# Mutational analysis of a minibinder against a Rieske domain-containing protein

The target is a bacterial Rieske domain-containing protein.

Target sequence: MGIKSSKRNFFQRILGLPVTSEPKDSNCWSYSGGKLVLDLNKAPELKKPGGAIRLEGKDLPERILVFFGEDKKYHVFRNRCSHVGHRRLDPVPGTNTVQCCSVSKSTYDFSGNKIYGPAPHPVIKYDVTVDGDKLSAKIS

Starting binder sequence: SIIEELKRILEILSELFEEERRKFRRIGSTEEDEREIEGHLGEIRFVREQLEEARASGDPAEIAEAVQMGIEFILQKILDLIALIELRRRREQ

This is the structural model for those sequences.
Amino acid sequence: MGIKSSKRNFFQRILGLPVTSEPKDSNCWSYSGGKLVLDLNKAPELKKPGGAIRLEGKDLPERILVFFGEDKKYHVFRNRCSHVGHRRLDPVPGTNTVQCCSVSKSTYDFSGNKIYGPAPHPVIKYDVTVDGDKLSAKIS
Amino acid sequence: SIIEELKRILEILSELFEEERRKFRRIGSTEEDEREIEGHLGEIRFVREQLEEARASGDPAEIAEAVQMGIEFILQKILDLIALIELRRRREQ
């Protein structure tokens, strides 16, 4: 029995690259004082279940994945699989999982616990607070 | 069978990663080097298990899916091996 996967093209699969992109509007988010803040009005990618953005730079200490899950909740993960290569993760549309971009497909639930694949450890998830159109998470 | 050929190729890949482990040790491997190489070997073992499960199932659809995954995995590991070799050679300089 296989595990459901995101649709990636051949080169993305071989190179271990995500389908998730950085936000089109880089002004949708900021990071300071250990806290990530995101304006949901400026991140339309997050309006539909399965929608995701990856955040990198702006003094972030880690790569970050933000997505709106099929459970209708916002999730913030350290965007780093625990397996060799520490590839990025993608949410898998139609499921309640996030999945490493390796061909071996280490897969995690929305609590960050591994449910499939060779990865040895859970991935890190951050607590999310949503207040109106503002999403925030303490990264450090 | 195709799965048995893929498993043979995976054994060769494991031997090549083991040889790189020995080469790294000769020049002074770090704990991270050891963890990375063991991670590759563990992933190869996992995929060999997936290929065997598919073969044992006898289900043509599962076998076809596993063959595609195995081919793509071998390609990915070849790229990983090349990167590992390049890393070792740079340290030798």

All structures and binding outcomes described here are computed predictions, and none is an experimental measurement.

## Step 1. G39→L

Binder G39, in helix 2, only grazes target H83 and V84. With leucine here, the design is a poorer predicted binder and is set aside. L39 contacts target H83, V84 and P120, while binder E36 trades its packing against target V84 for a hydrogen bond to H86. The added bulk may shift the helix.

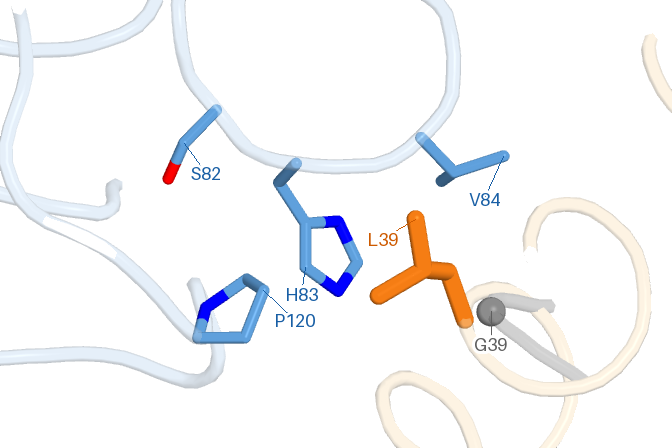
G39→L, with the old side chain in gray, the new one in orange, and target S82, H83, V84 and P120 in blue. Dashes in these pictures mark polar contacts in a single prediction; the discussion ignores those that don't recur across predictions.

## Step 2. G39→Y and Q76→F

Tyrosine at binder G39 is paired with phenylalanine at Q76, a helix 3 residue that hydrogen-bonds to the backbone of target R13, I14 and V103. The pair is predicted to be strongly deleterious. No reliable complex emerges, so crowding at 39 and lost hydrogen bonds at 76 are both possible causes.

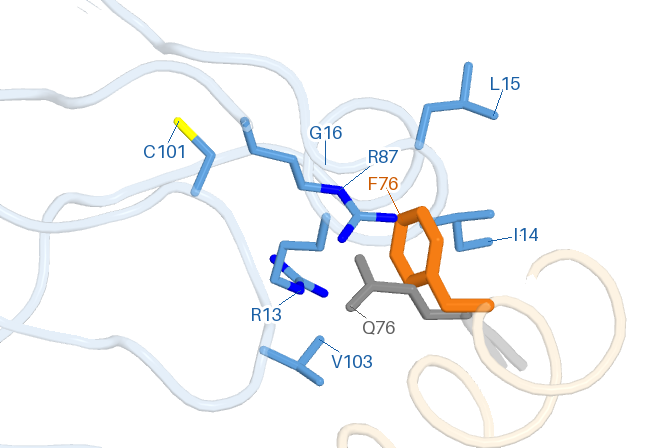
Q76→F with target R13, I14, R87 and V103.

## Step 3. E43→L

Binder E43, in helix 2, lies against target H83, S104 and P118 and hydrogen-bonds to S104. Leucine is expected to reduce affinity sharply. The binder cannot be placed with confidence, which suggests that this site needs a polar side chain.

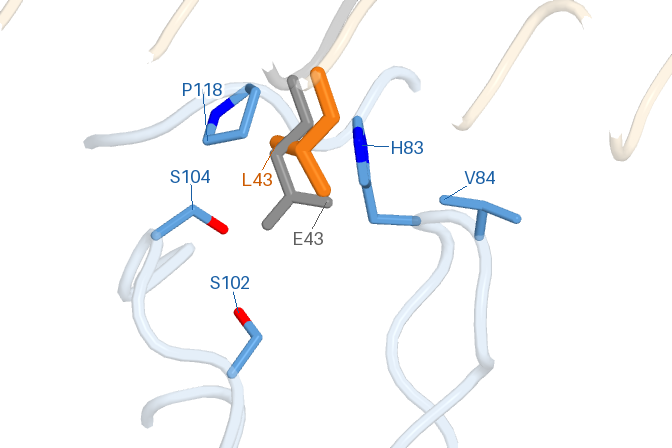
E43→L with target H83, S102, S104 and P118.

## Step 4. E72→K and F73→W

In binder helix 3, E72 forms a salt bridge with target R13, and both E72 and F73 touch target V103. The double mutant is expected to be a much weaker binder. Its binding mode is uncertain; lysine may repel target R13, or tryptophan may be too large.

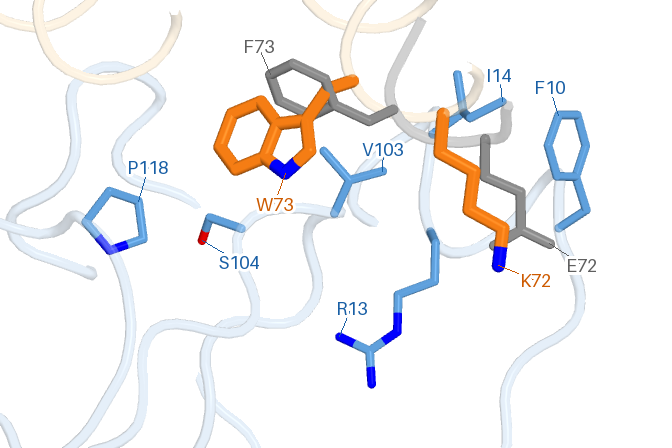
E72→K and F73→W with target R13, I14 and V103.

## Step 5. D80→Q

Binder D80, in helix 3, makes a salt bridge with target R87. Substituting glutamine is expected to hurt. Q80 hardly reaches the arginine, and binder Q76 loses its hydrogen bond to the backbone of target I14. Removing the charge probably accounts for the cost.

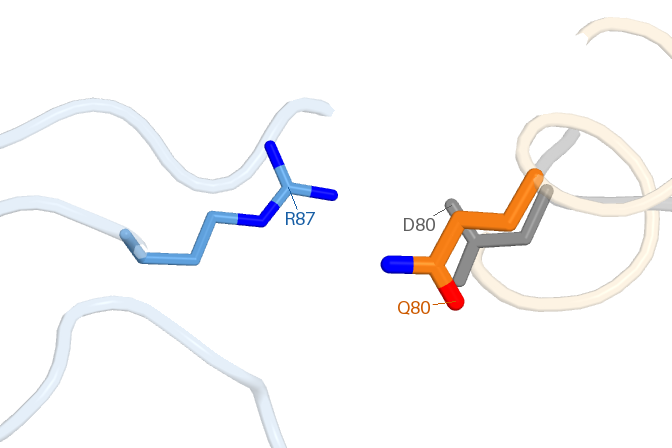
D80→Q with target R87.

## Step 6. F46→S

The ring of binder F46, in helix 2, rests on target Y116, G117 and P118. Serine gives a far poorer predicted binder. No dependable bound arrangement is found, plausibly because a small polar group cannot cover this loop.

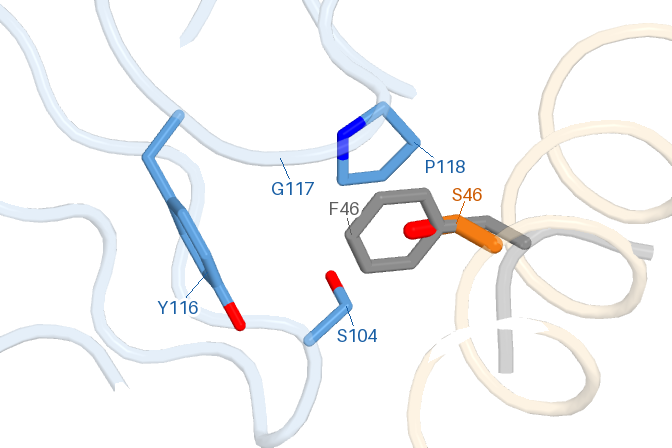
F46→S with target Y116, G117 and P118.

## Step 7. L75→F

Binder L75, in helix 3, sits against the helical target residues F10 and I14. Phenylalanine is predicted to be roughly neutral, and the starting sequence remains the best design so far. F75 keeps the same partners, so the patch appears to accept either hydrophobic side chain.

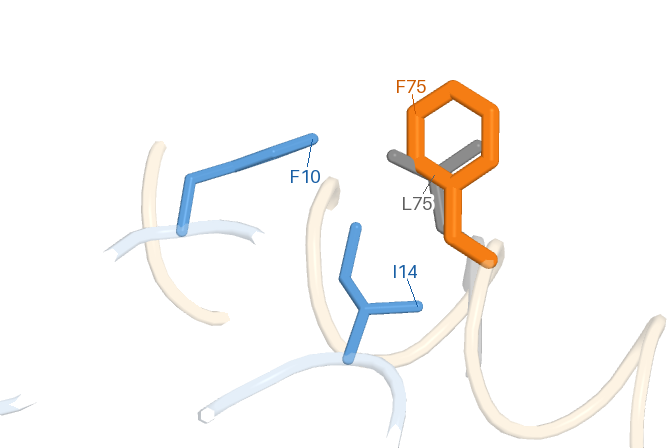
L75→F with target F10 and I14.

## Step 8. Q76→E

Besides bonding to the target backbone, binder Q76 touches target R87 and V103. Glutamate is expected to enhance affinity greatly and is carried forward. E76 forms a salt bridge with target R87, contacts S102 and keeps the backbone bond to V103, though not those to R13 and I14. Binder E36 and E43 gain hydrogen bonds to the target's G85 backbone and H83, respectively. The likely advantage is a complementary charge with no change in reach.

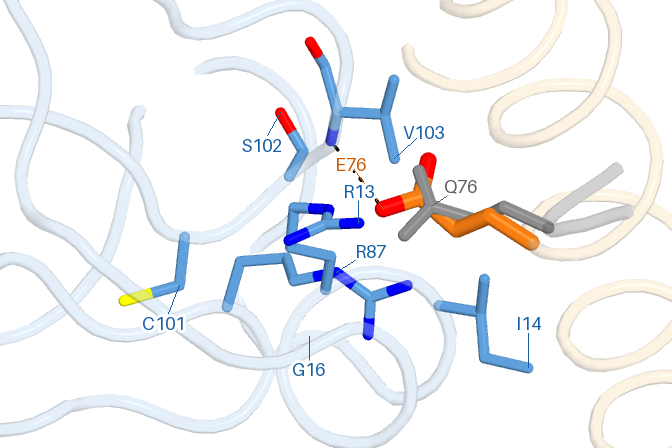
Q76→E with target R87, S102 and V103.

## Step 9. E76→D

This mutation shortens binder E76, which engages target R87, S102 and V103, by one methylene. The result is expected to be a much weaker binder than the best design so far. D76 still pairs with target R87 but loses S102 and V103, and binder D80 loses its salt bridge. Charge alone seems insufficient.

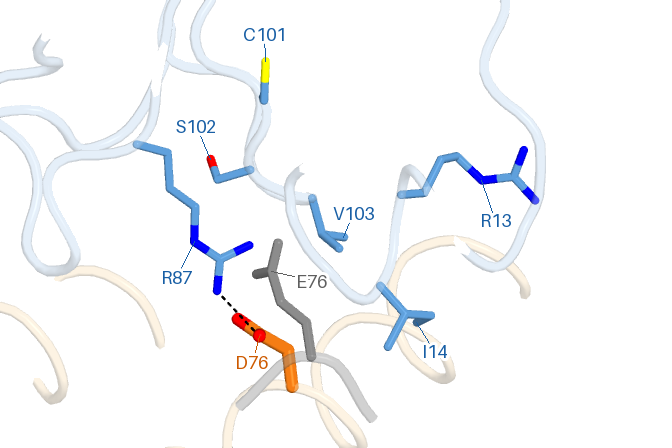
E76→D with target R87, S102 and V103.

## Step 10. F46→W and D80→N

Binder F46 covers target Y116 to P118, while binder D80 pairs with target R87. Together, these mutations are predicted to be deleterious, and neither is kept. W46 additionally reaches target S104, but N80 makes little contact with R87, and binder M69 and F73 leave target V103. The lost salt bridge may outweigh any benefit of the larger ring.

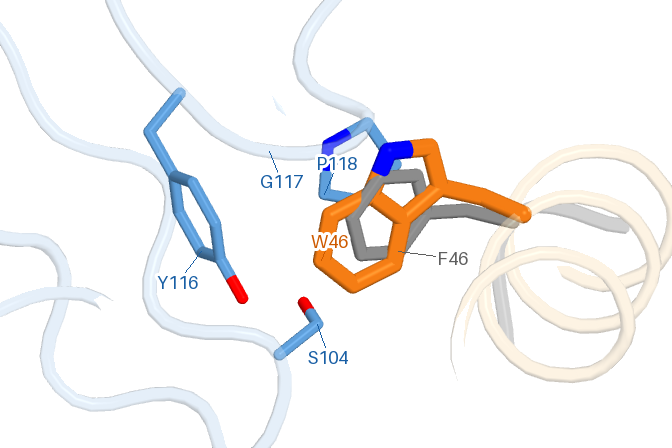
F46→W with target S104, Y116, G117 and P118.

## Step 11. E72→Y and L75→A

Binder E72 pairs with target R13, and binder L75 meets target F10 and I14. Changing both is expected to hurt severely. Without a trustworthy model of the complex, the cause could be the missing charge, the reduced hydrophobic surface or both.

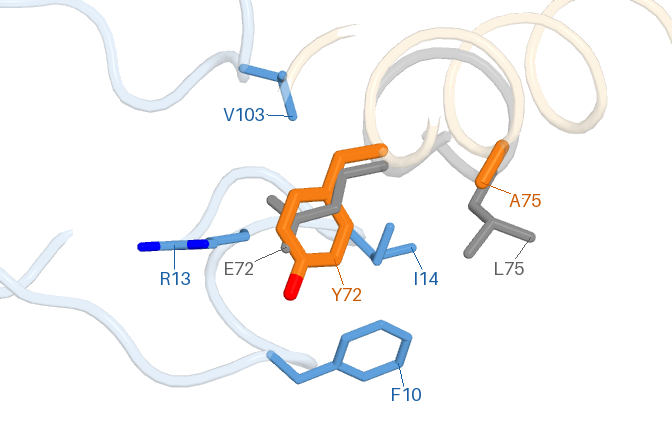
E72→Y and L75→A with target F10, R13 and I14.

## Step 12. F46→W and F73→L

Tryptophan again replaces binder F46 over target Y116 to P118, now with leucine at binder F73, which touches target V103. This design is a better predicted binder and becomes the best design so far. W46 adds target S104, and L73 maintains contact with V103, although binder M69 loses it. Binder E43 and E76 both gain hydrogen bonds to target S102. Broader loop coverage and closer polar contacts may explain the gain, but neither mutation is tested alone.

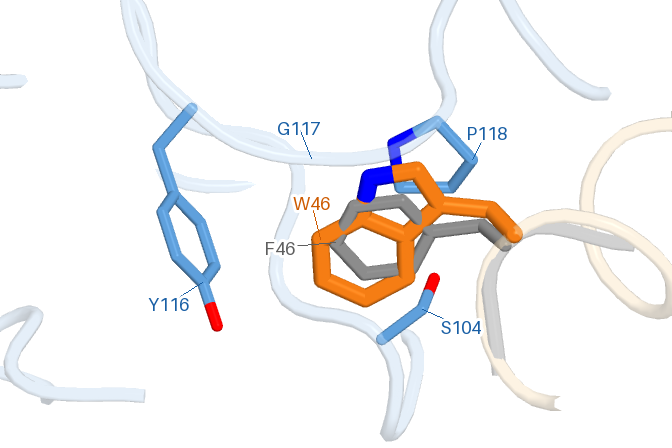
F46→W beside target S104, Y116, G117 and P118.

## Step 13. G39→Y

Binder G39, in marginal contact with target H83 and V84, now becomes tyrosine on its own. The mutation is expected to reduce affinity substantially. Y39 reaches target H83 and P120, but binder E36, H40 and E43 lose interactions with target G85, V84 and H83, respectively. As with leucine, bulk here appears to disrupt neighboring contacts.

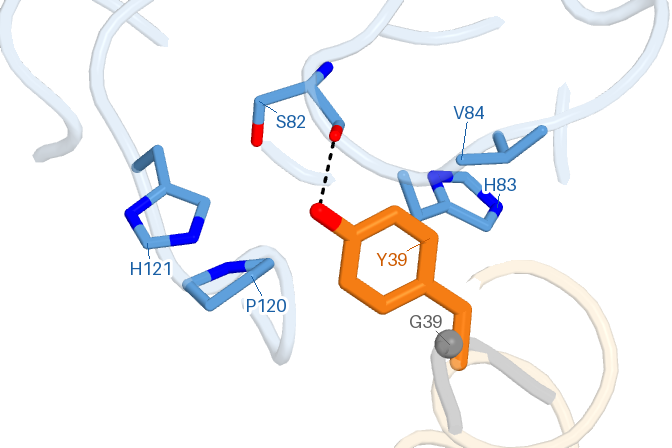
G39→Y with target H83, V84 and P120.

## Step 14. E43→L and E72→M

Binder E43 now hydrogen-bonds to target H83, S102 and S104, and binder E72 pairs with target R13. Making both hydrophobic is predicted to be highly deleterious. L43 still touches target H83 and P118, and M72 lies along R13, I14 and V103, but their polar bonds are gone. Packing apparently cannot replace them.

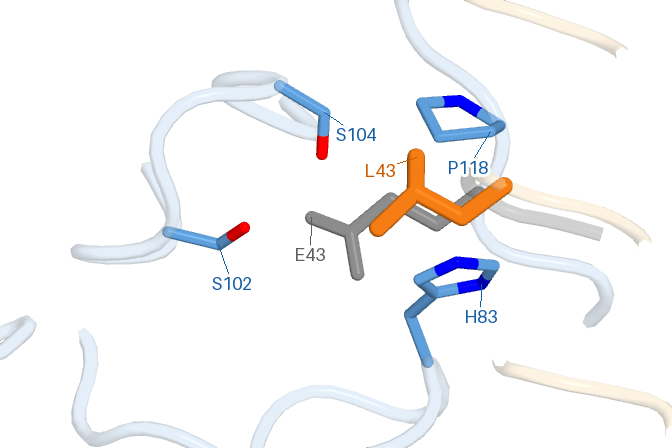
E43→L beside target H83, S102, S104 and P118.

## Step 15. D80→W

Tryptophan replaces binder D80, a salt-bridge partner of target R87. The variant is expected to be a weaker binder. W80 leans on target G85 instead, and binder E43 and E76 lose their hydrogen bonds to target S102. Like the glutamine and asparagine variants, it points to a preference for negative charge here.

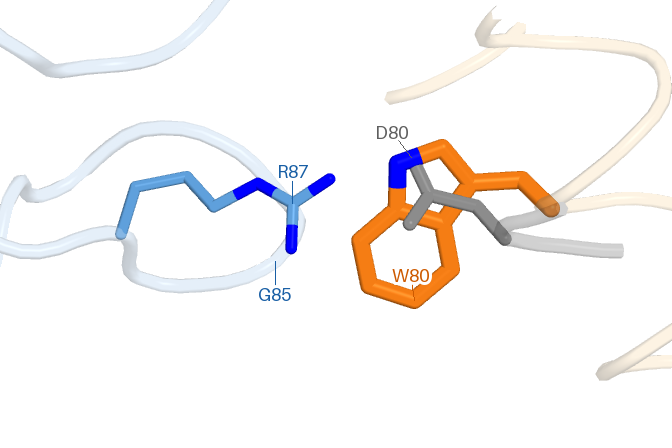
D80→W with target G85 and R87.

## Step 16. W46→Y and E76→A

Binder W46 spans target S104 and Y116 to P118, while binder E76 bonds to target R87, S102 and V103. The combination is expected to hurt. Y46 retains only target G117 and P118, and A76 touches only I14. Either loss could contribute.

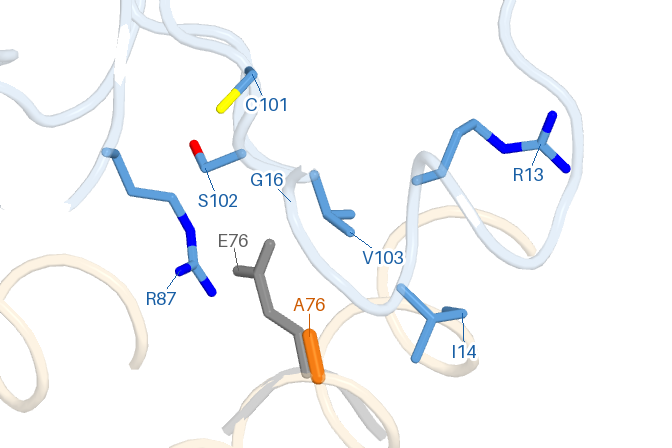
E76→A with target I14, R87, S102 and V103.

## Step 17. E76→R and L79→F

This step reverses the charge of binder E76, opposite target R87, and enlarges binder L79, which just brushes target I14 and L15. The design is a poorer predicted binder and is not retained. F79 rests against target I14, and R76 bonds to that residue's backbone but lies close to target R87. Binder E43 also loses hydrogen bonds to target H83 and S102. Repulsion between the arginines is a likely contributor.

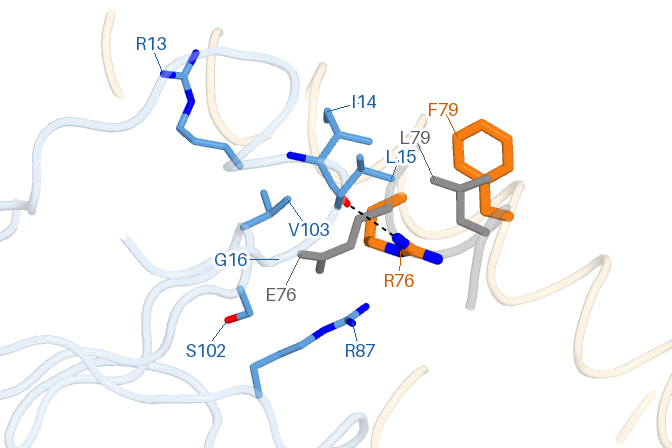
E76→R and L79→F with target I14, L15, R87 and V103.

## Final design and what the predictions favor

The best design overall comes from step 12 and carries F46→W, F73→L and Q76→E. It is expected to be a much stronger binder than the starting design, and its interface is modelled with confidence.

Final binder sequence: SIIEELKRILEILSELFEEERRKFRRIGSTEEDEREIEGHLGEIRWVREQLEEARASGDPAEIAEAVQMGIELILEKILDLIALIELRRRREQ

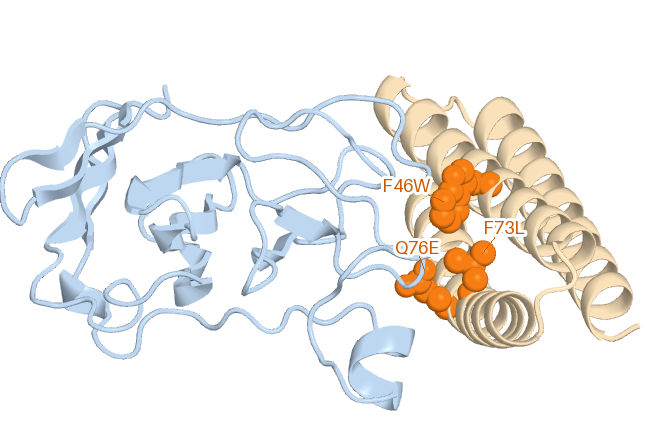
The final complex, with the target in pale blue, the binder in pale orange and the side chains that differ from the start as orange spheres.

The predictions favor acidic residues on binder helix 3: E72 facing target R13, and E76 and D80 facing target R87. The clearest case is position 76, where glutamate offers both the charge and the length to engage target S102 and V103 as well. On helix 2, they favor E43 as a hydrogen-bonding partner for target H83, S102 and S104, with binder E36 and H40 against target V84.

Around these polar contacts, the preferred binder has a large aromatic residue at 46 over target Y116 to P118, with tryptophan doing best when accompanied by leucine at 73. Either leucine or phenylalanine suits position 75, against target F10 and I14. The predictions disfavor bulky replacements for binder G39, a small polar residue at 46, a shorter acid at 76, and removal or reversal of the charges at 43, 72, 76 and 80.